Mutating a nanobody against a Rhodomicrobium hydrolase fold protein

The target was an alpha/beta hydrolase fold protein from Rhodomicrobium: MTLELVRLPPAAPEKPVKLLFIHGICTGAWVWRQSFLPYFASLGYDVSALSLRGHGESEGRERVRSFGLRDFANDVEWAVKEIGGPVVIVGHSLGGGVVQNYVKRGGRAAGVVLMCAAPPHGLMRSSAELFIRNPTLFRELQRVLERGIRNANLDIIEDGLFAEPPSPQLRRLFFERMDDIAESASRQLYGFTPFAPLPWGMPKLMVIGCEKDEFVPPADVRLTAIYYGARSIIVKGGGHAIMMDSNWKDAAEPIAGWLAQEFRGASGSAA

The starting binder was this nanobody, numbered sequentially along its chain: DVQLQASGGGSVQAGGSLRLSCVASQNILRFKWVGWYRQVPGSQRERVALILDDKKTYAGSVEGRFTISRDNAKNSIYLQMNNLKPEDSAVYYCRAKLSISYWGQGTQVTVSS

Structure prediction before any mutation:
Amino acid sequence: MTLELVRLPPAAPEKPVKLLFIHGICTGAWVWRQSFLPYFASLGYDVSALSLRGHGESEGRERVRSFGLRDFANDVEWAVKEIGGPVVIVGHSLGGGVVQNYVKRGGRAAGVVLMCAAPPHGLMRSSAELFIRNPTLFRELQRVLERGIRNANLDIIEDGLFAEPPSPQLRRLFFERMDDIAESASRQLYGFTPFAPLPWGMPKLMVIGCEKDEFVPPADVRLTAIYYGARSIIVKGGGHAIMMDSNWKDAAEPIAGWLAQEFRGASGSAA
Amino acid sequence: DVQLQASGGGSVQAGGSLRLSCVASQNILRFKWVGWYRQVPGSQRERVALILDDKKTYAGSVEGRFTISRDNAKNSIYLQMNNLKPEDSAVYYCRAKLSISYWGQGTQVTVSS
Repeated sequence: MTLELVRLPPAAPEKPVKLLFIHGICTGAWVWRQSFLPYFASLGYDVSALSLRGHGESEGRERVRSFGLRDFANDVEWAVKEIGGPVVIVGHSLGGGVVQNYVKRGGRAAGVVLMCAAPPHGLMRSSAELFIRNPTLFRELQRVLERGIRNANLDIIEDGLFAEPPSPQLRRLFFERMDDIAESASRQLYGFTPFAPLPWGMPKLMVIGCEKDEFVPPADVRLTAIYYGARSIIVKGGGHAIMMDSNWKDAAEPIAGWLAQEFRGASGSAA
Repeated sequence: DVQLQASGGGSVQAGGSLRLSCVASQNILRFKWVGWYRQVPGSQRERVALILDDKKTYAGSVEGRFTISRDNAKNSIYLQMNNLKPEDSAVYYCRAKLSISYWGQGTQVTVSS
């Protein structure tokens, strides 16, 4: 299966680790291109963004609803091997669930950043809370799950994804490039069957979430941090699609600080 | 259910002014943000102005000429449009977010040369 891997070389003296970005539900590597990829490259990181099978320019679009976490974990493993050297993996939303499953299955990484990520306890708690707090958004997400994104009310989906309404250019980019839902993987992330490693199974880990995230609220981000015994940060004013939001640096800068502290100057070991 | 009633549109000569009003069916202090959009036929809706957490932002094409405001006592959102240009001609919509966002029905602004 041919997968899209978007790479940018470092634009400053090279850092001791490389970065791999894993997108969330219905998206692709393109979510990282306008903000995160150029930003981290400017700091000296060799950066890559993977489109999971069925997403972006990767093969498998016609089967995207049937792929599970194991399939996506294999895509991450492939990307890590293609990149070579020590890799820190940044997983957003569903991609954070995929990265956790990759590690559970014995995948190696120099470090992990879970950004607005599916929590290790699964999405059942956040889904129940969403139903109570925002039943209109909840029902629209059920419509996407059942009938696909083409039948969704995009204004409602937009309201859930962004803390402030996006520019027309961003809105067009985001919704024209969206793929169909990875239904099987999304159902696995509810957590009825464990998908995440044991608490001590993660490498160096940062957990970051967003104050105004409708899908993965701060409570679930904090519970993730407690489960792994890890540092957590909540981006004030940030929404679920923070990497594409106007305040994306409020997420990127803490990640950069964590990387600088955890991976100082040492030559890379194993990924 | 939230209803937004937009008004104040009309015809004006270039250089003129108009004030658009949008009355909400609920207390506007409960909205996470409020804003104004416009649409020229055949184009997508363009955000003109937004209030989020007391911060006002504007499209570059209207900055310095338009001012968004709200009056909490009247449950109203306003767009003061000064020094109007023919390219400002559009249907103007208010939009506000509670749990989801809601649209007003729009009001036509026409600026003649």

Binding was never measured; every structure and outcome here is a computed prediction.

The first mutant combined L52->G and D53->G in the binder's CDR2, where L52 had rested against target E164 and D53 had formed a salt bridge with target K212. The pair was predicted to make the nanobody bind worse, and no reliable pose emerged. Lost contacts or a more flexible loop could have been responsible, and the two mutations could not be judged separately.

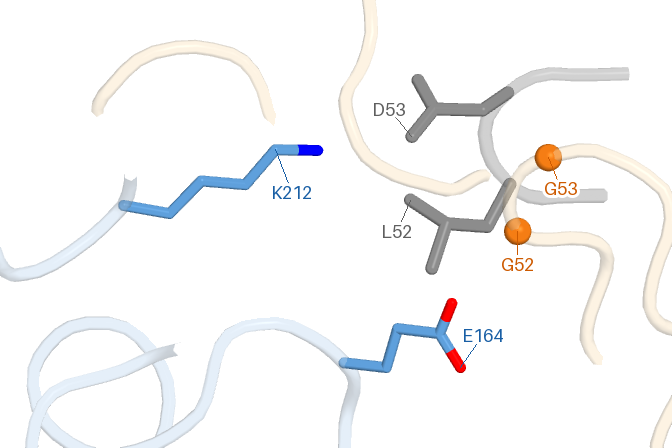
L52->G and D53->G with target E164 and K212, with old side chains in gray, new ones in orange and target residues in blue. Dashes in these pictures mark polar contacts in a single prediction; a bond that most other predictions lack is treated as absent in the text.

The mutation L50->R replaced a CDR2 leucine that lay against target P165. It hurt predicted binding and left the pose uncertain. A long, charged side chain was probably a poor partner for the nonpolar proline ring.

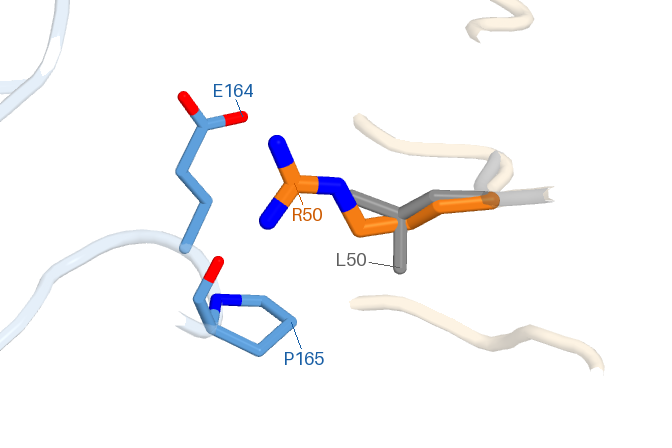
L50->R, overlaid on the earlier design's pose, with target E164 and P165.

In CDR3, K97->R altered a lysine that leaned on target D159 and hydrogen-bonded to its backbone. This mutant was expected to bind more strongly, and it became the current lead. Arginine kept those contacts and added a salt bridge with target E214, probably because its broad guanidinium group could serve both acidic residues at once.

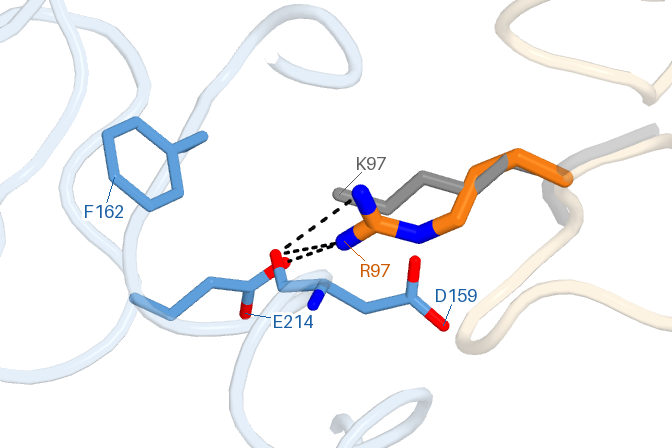
K97->R with target D159, F162 and E214.

Next, L52->Y and R97->H changed the binder's leucine beside target E164 and its arginine between target D159 and E214. In the model, this looked like a far worse binder than the current lead, with no dependable placement. Histidine is shorter than arginine and mostly uncharged, while tyrosine is bulkier than leucine, so either could have disturbed the fit.

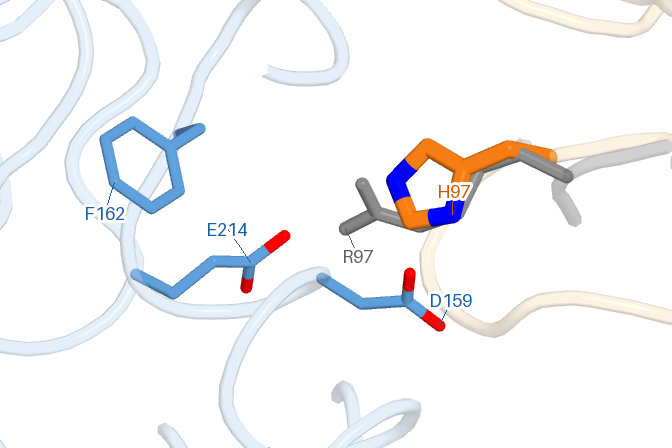
R97->H with target D159, F162 and E214.

R97->N changed only the CDR3 arginine that engaged target D159 and E214. With this mutation, the nanobody was predicted to bind far less strongly, and its pose was unresolved. Since lysine had been tolerated and arginine preferred, the site appeared to need both length and positive charge, which asparagine lacks.

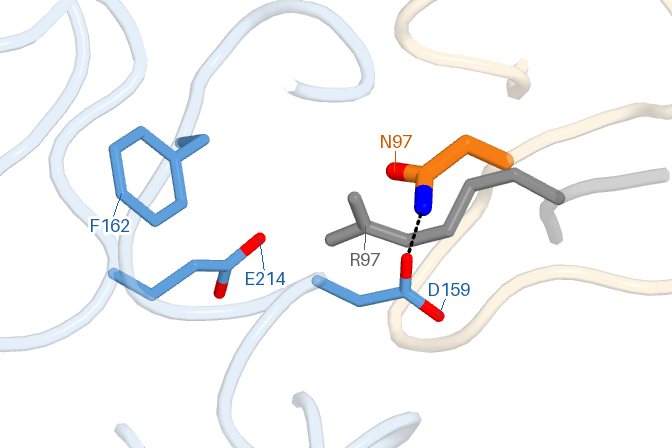
R97->N with target D159, F162 and E214.

L50->I exchanged the CDR2 leucine on target P165 for its isomer. Relative to the current lead, computed binding deteriorated sharply, and no trustworthy complex formed. Isoleucine is similarly hydrophobic but branches closer to the backbone, suggesting that shape mattered here as well as nonpolar character.

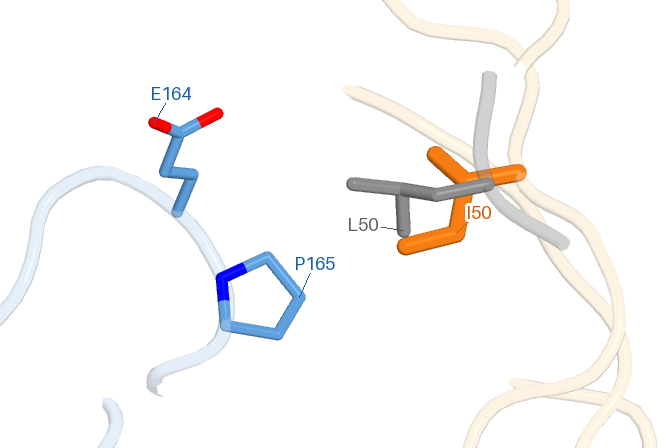
L50->I with target E164 and P165.

S99->G removed the side chain of a CDR3 serine whose backbone hydrogen-bonded to target N134. The mutation made the nanobody a worse binder in the prediction. That backbone bond survived, but the one from binder W103 to target D155 disappeared. Glycine may have loosened the loop enough to disturb a contact several residues away.

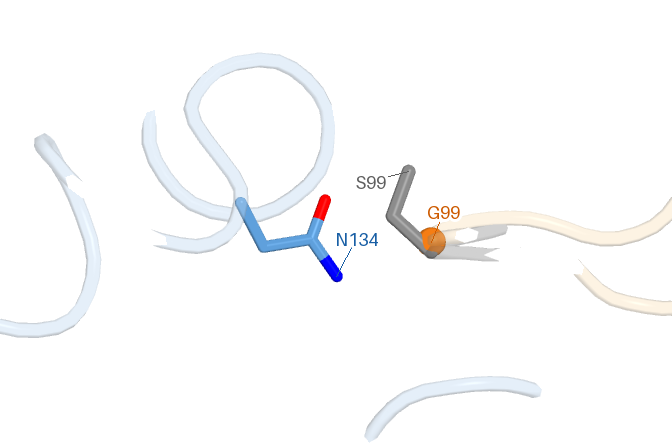
S99->G with target N134.

Another CDR3 mutant paired R95->I with S101->Y. Binder R95 had formed salt bridges with target E158 and D159, and binder S101 had hydrogen-bonded to D159 through both backbone and side chain. Together the mutations badly hurt modelled binding, and the nanobody could not be placed with confidence. Removing a positive charge from this acidic helix and crowding it with an aromatic ring were both plausible causes.

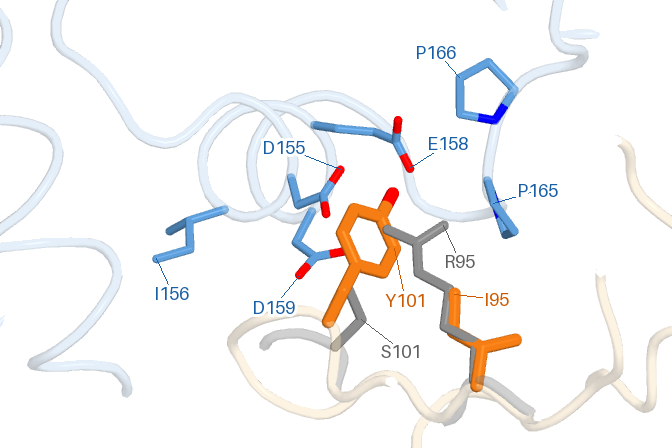
S101->Y and R95->I, overlaid on the earlier design's pose, with target D155, I156, E158, D159, P165 and P166.

S99->N put an amide on the binder residue whose backbone bonded to target N134. This mutant was predicted to bind about as strongly as the current lead, which stayed in place. Asparagine kept the backbone bond, and its side chain also hydrogen-bonded to N134 and nestled against it. The extra contacts brought no evident gain, perhaps because they only replaced interactions with water.

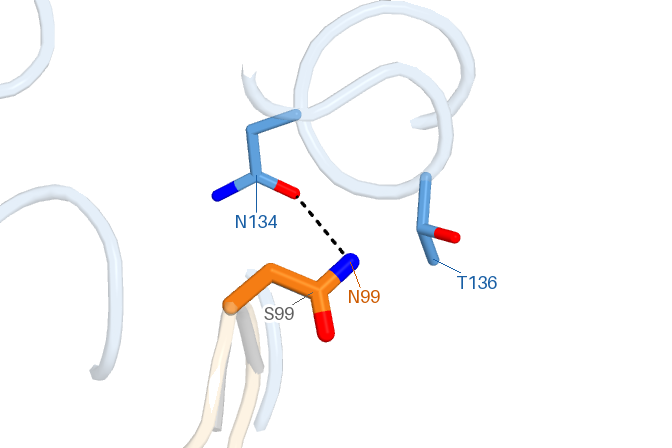
S99->N with target N134 and T136.

L50->Y and I100->P were tried together. The CDR2 leucine had covered target P165, and the CDR3 isoleucine had touched target T136 and I156. The computed result looked like a much worse binder than the current lead, without a credible pose. Tyrosine may have been too large, or proline may have distorted CDR3; the pairing left the cause open.

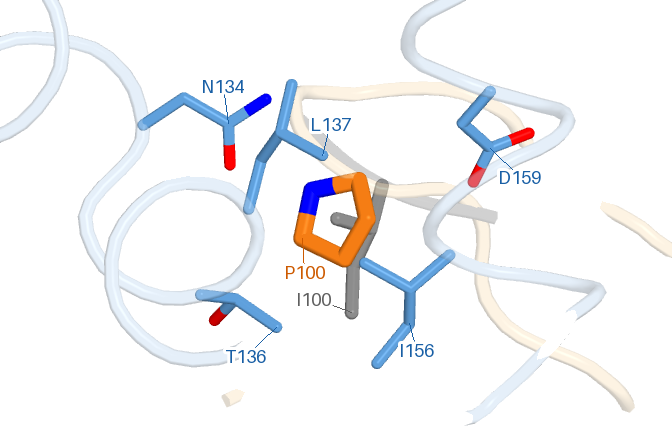
I100->P with target N134, T136, L137, I156 and D159.

In CDR1, K32->R was combined with V34->M. Binder K32 had formed a salt bridge with target E214, whereas V34 had made no lasting contact. So mutated, the nanobody was expected to bind more strongly, and it became the current lead. R32 kept the salt bridge despite lying near the like charge of target R133, and M34 had no steady target contact. Elsewhere, binder W33 gained a hydrogen bond to the backbone of target A163, binder K55 gained a salt bridge with target E164, and binder I100 lost touch with target I156. The interface seemed to have resettled, though this mutant could not show which mutation was responsible.

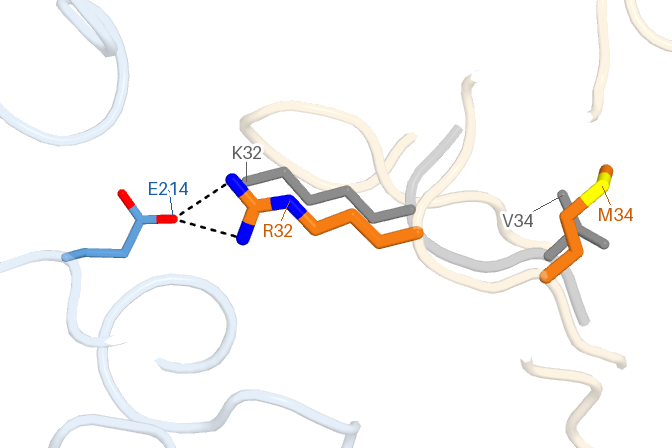
K32->R and V34->M with target E214.

R32->K, with M34 retained, reverted the binder arginine that paired with target E214 and sat near target R133. Predicted binding deteriorated greatly, and the pose became unreliable. Arginine therefore mattered in this background, possibly for its reach and wider hydrogen-bonding head. The contacts did not explain why lysine had been workable alongside V34, and any benefit from M34 remained unproven.

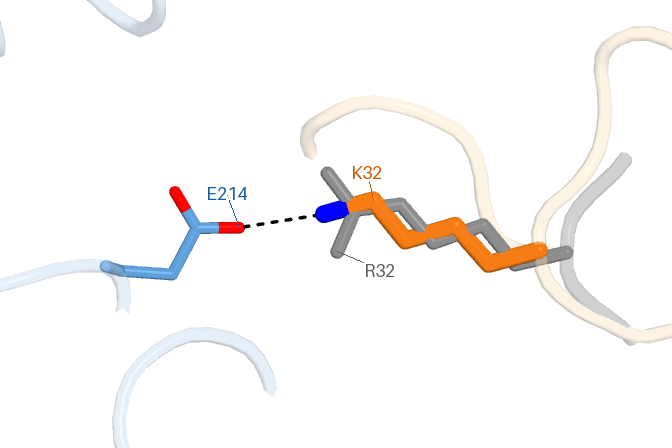
R32->K with target E214.

L52->A shortened the CDR2 leucine that pressed on target E164. The mutation made the nanobody bind better in the model, and this mutant became the current lead. Alanine only grazed E164, while a salt bridge appeared between binder framework residue E46 and target R172. Less nonpolar bulk beside a charged group may have let the nanobody settle more comfortably. The earlier glycine at this position had come with a second mutation, so it was no clean test of small size.

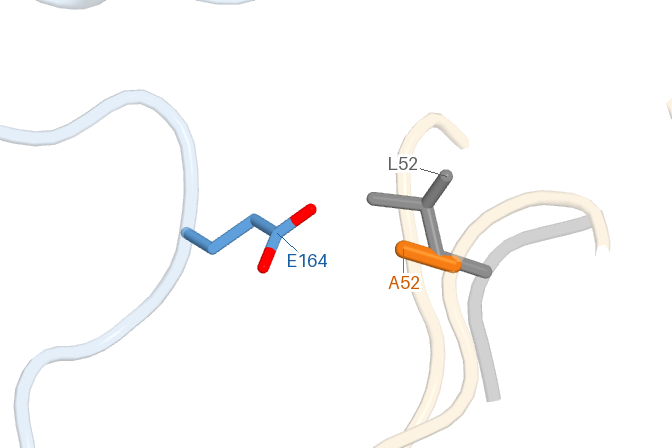
L52->A with target E164.

W33->V replaced the CDR1 tryptophan that lay across target E164 and P165 and hydrogen-bonded to the backbone of target A163. It severely hurt predicted binding, leaving no convincing pose. Valine offers neither the broad ring nor the indole NH, so packing and hydrogen bonding were probably lost together.

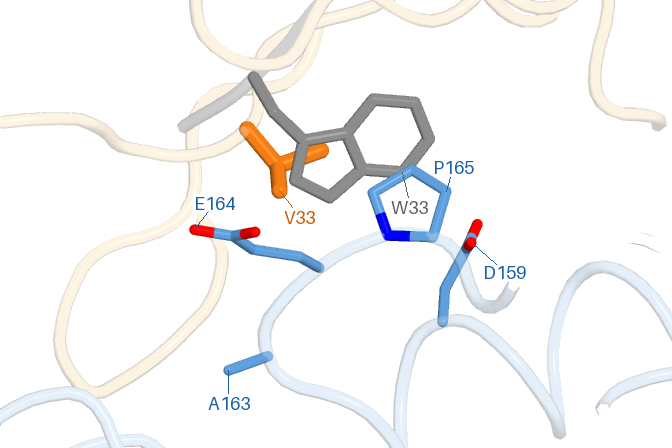
W33->V with target D159, A163, E164 and P165.

S99->T added a methyl group to the CDR3 serine bonded through its backbone to target N134. The mutant seemed, by prediction, to bind about as strongly as the current lead and was not carried forward. The backbone bond persisted. With serine, asparagine and threonine comparable and glycine worse, this position apparently benefited from having a side chain but cared little which small polar one.

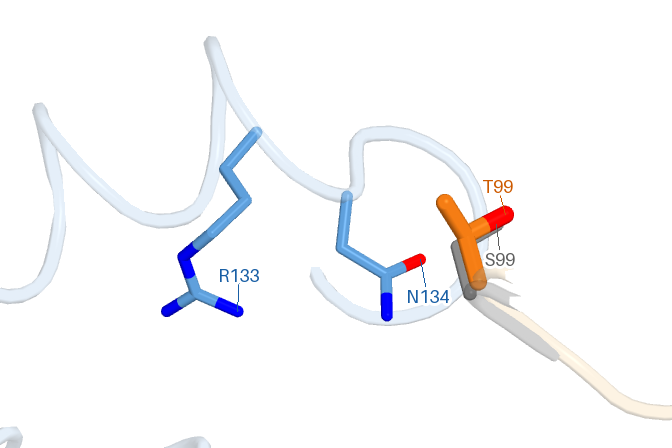
S99->T with target R133 and N134.

S101->G removed the CDR3 hydroxyl that, along with the residue's backbone, hydrogen-bonded to target D159. In the model, this looked like a far worse binder than the current lead. The backbone bond remained, but the side-chain bond was gone, as was the salt bridge from binder E46 to target R172. The hydroxyl probably helped fix CDR3 against the acidic helix, although glycine's flexibility may also have contributed.

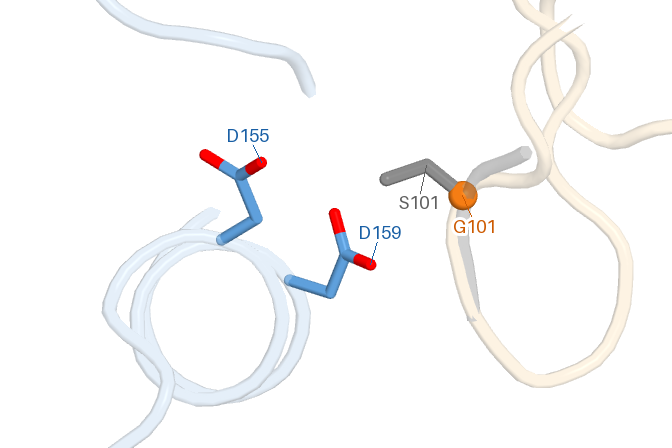
S101->G with target D155 and D159.

The best design carried K32->R, V34->M, L52->A and K97->R. It was predicted to bind far better than the starting nanobody, with moderate confidence in the modelled interface. Its sequence was: DVQLQASGGGSVQAGGSLRLSCVASQNILRFRWMGWYRQVPGSQRERVALIADDKKTYAGSVEGRFTISRDNAKNSIYLQMNNLKPEDSAVYYCRARLSISYWGQGTQVTVSS

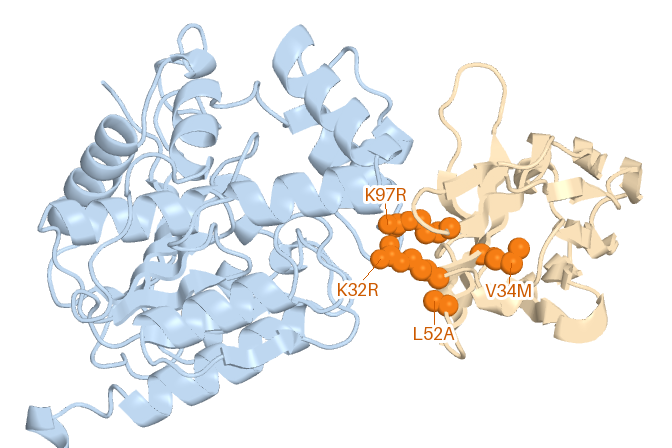
The whole final complex, with the target in pale blue, the binder in pale orange and the side chains that differ from the start as orange spheres.

Overall, the predictions favored long, positive side chains against this largely acidic surface. Arginine was preferred at binder positions 32 and 97, both reaching target E214, with R97 also holding target D159. Binder R95 paired with target E158 and D159, though it was never mutated alone, and the small hydroxyl side chain of binder S101 suited D159. Along the target loop from A163 to P165, the predictions favored tryptophan at binder position 33, leucine at 50 and the smaller alanine at 52.

Supporting contacts, not tested individually, joined binder E46 to target R172, binder R47 to the backbone of target P165, binder K55 to target E164, binder I100 to target T136 and binder W103 to target D155. Binder position 99 worked through its backbone and accepted serine, asparagine or threonine. The predictions argued against glycine at binder positions 99 and 101, a short neutral residue at 97, lysine at 32 alongside M34, valine in place of W33, and either a charged or a differently branched replacement for L50.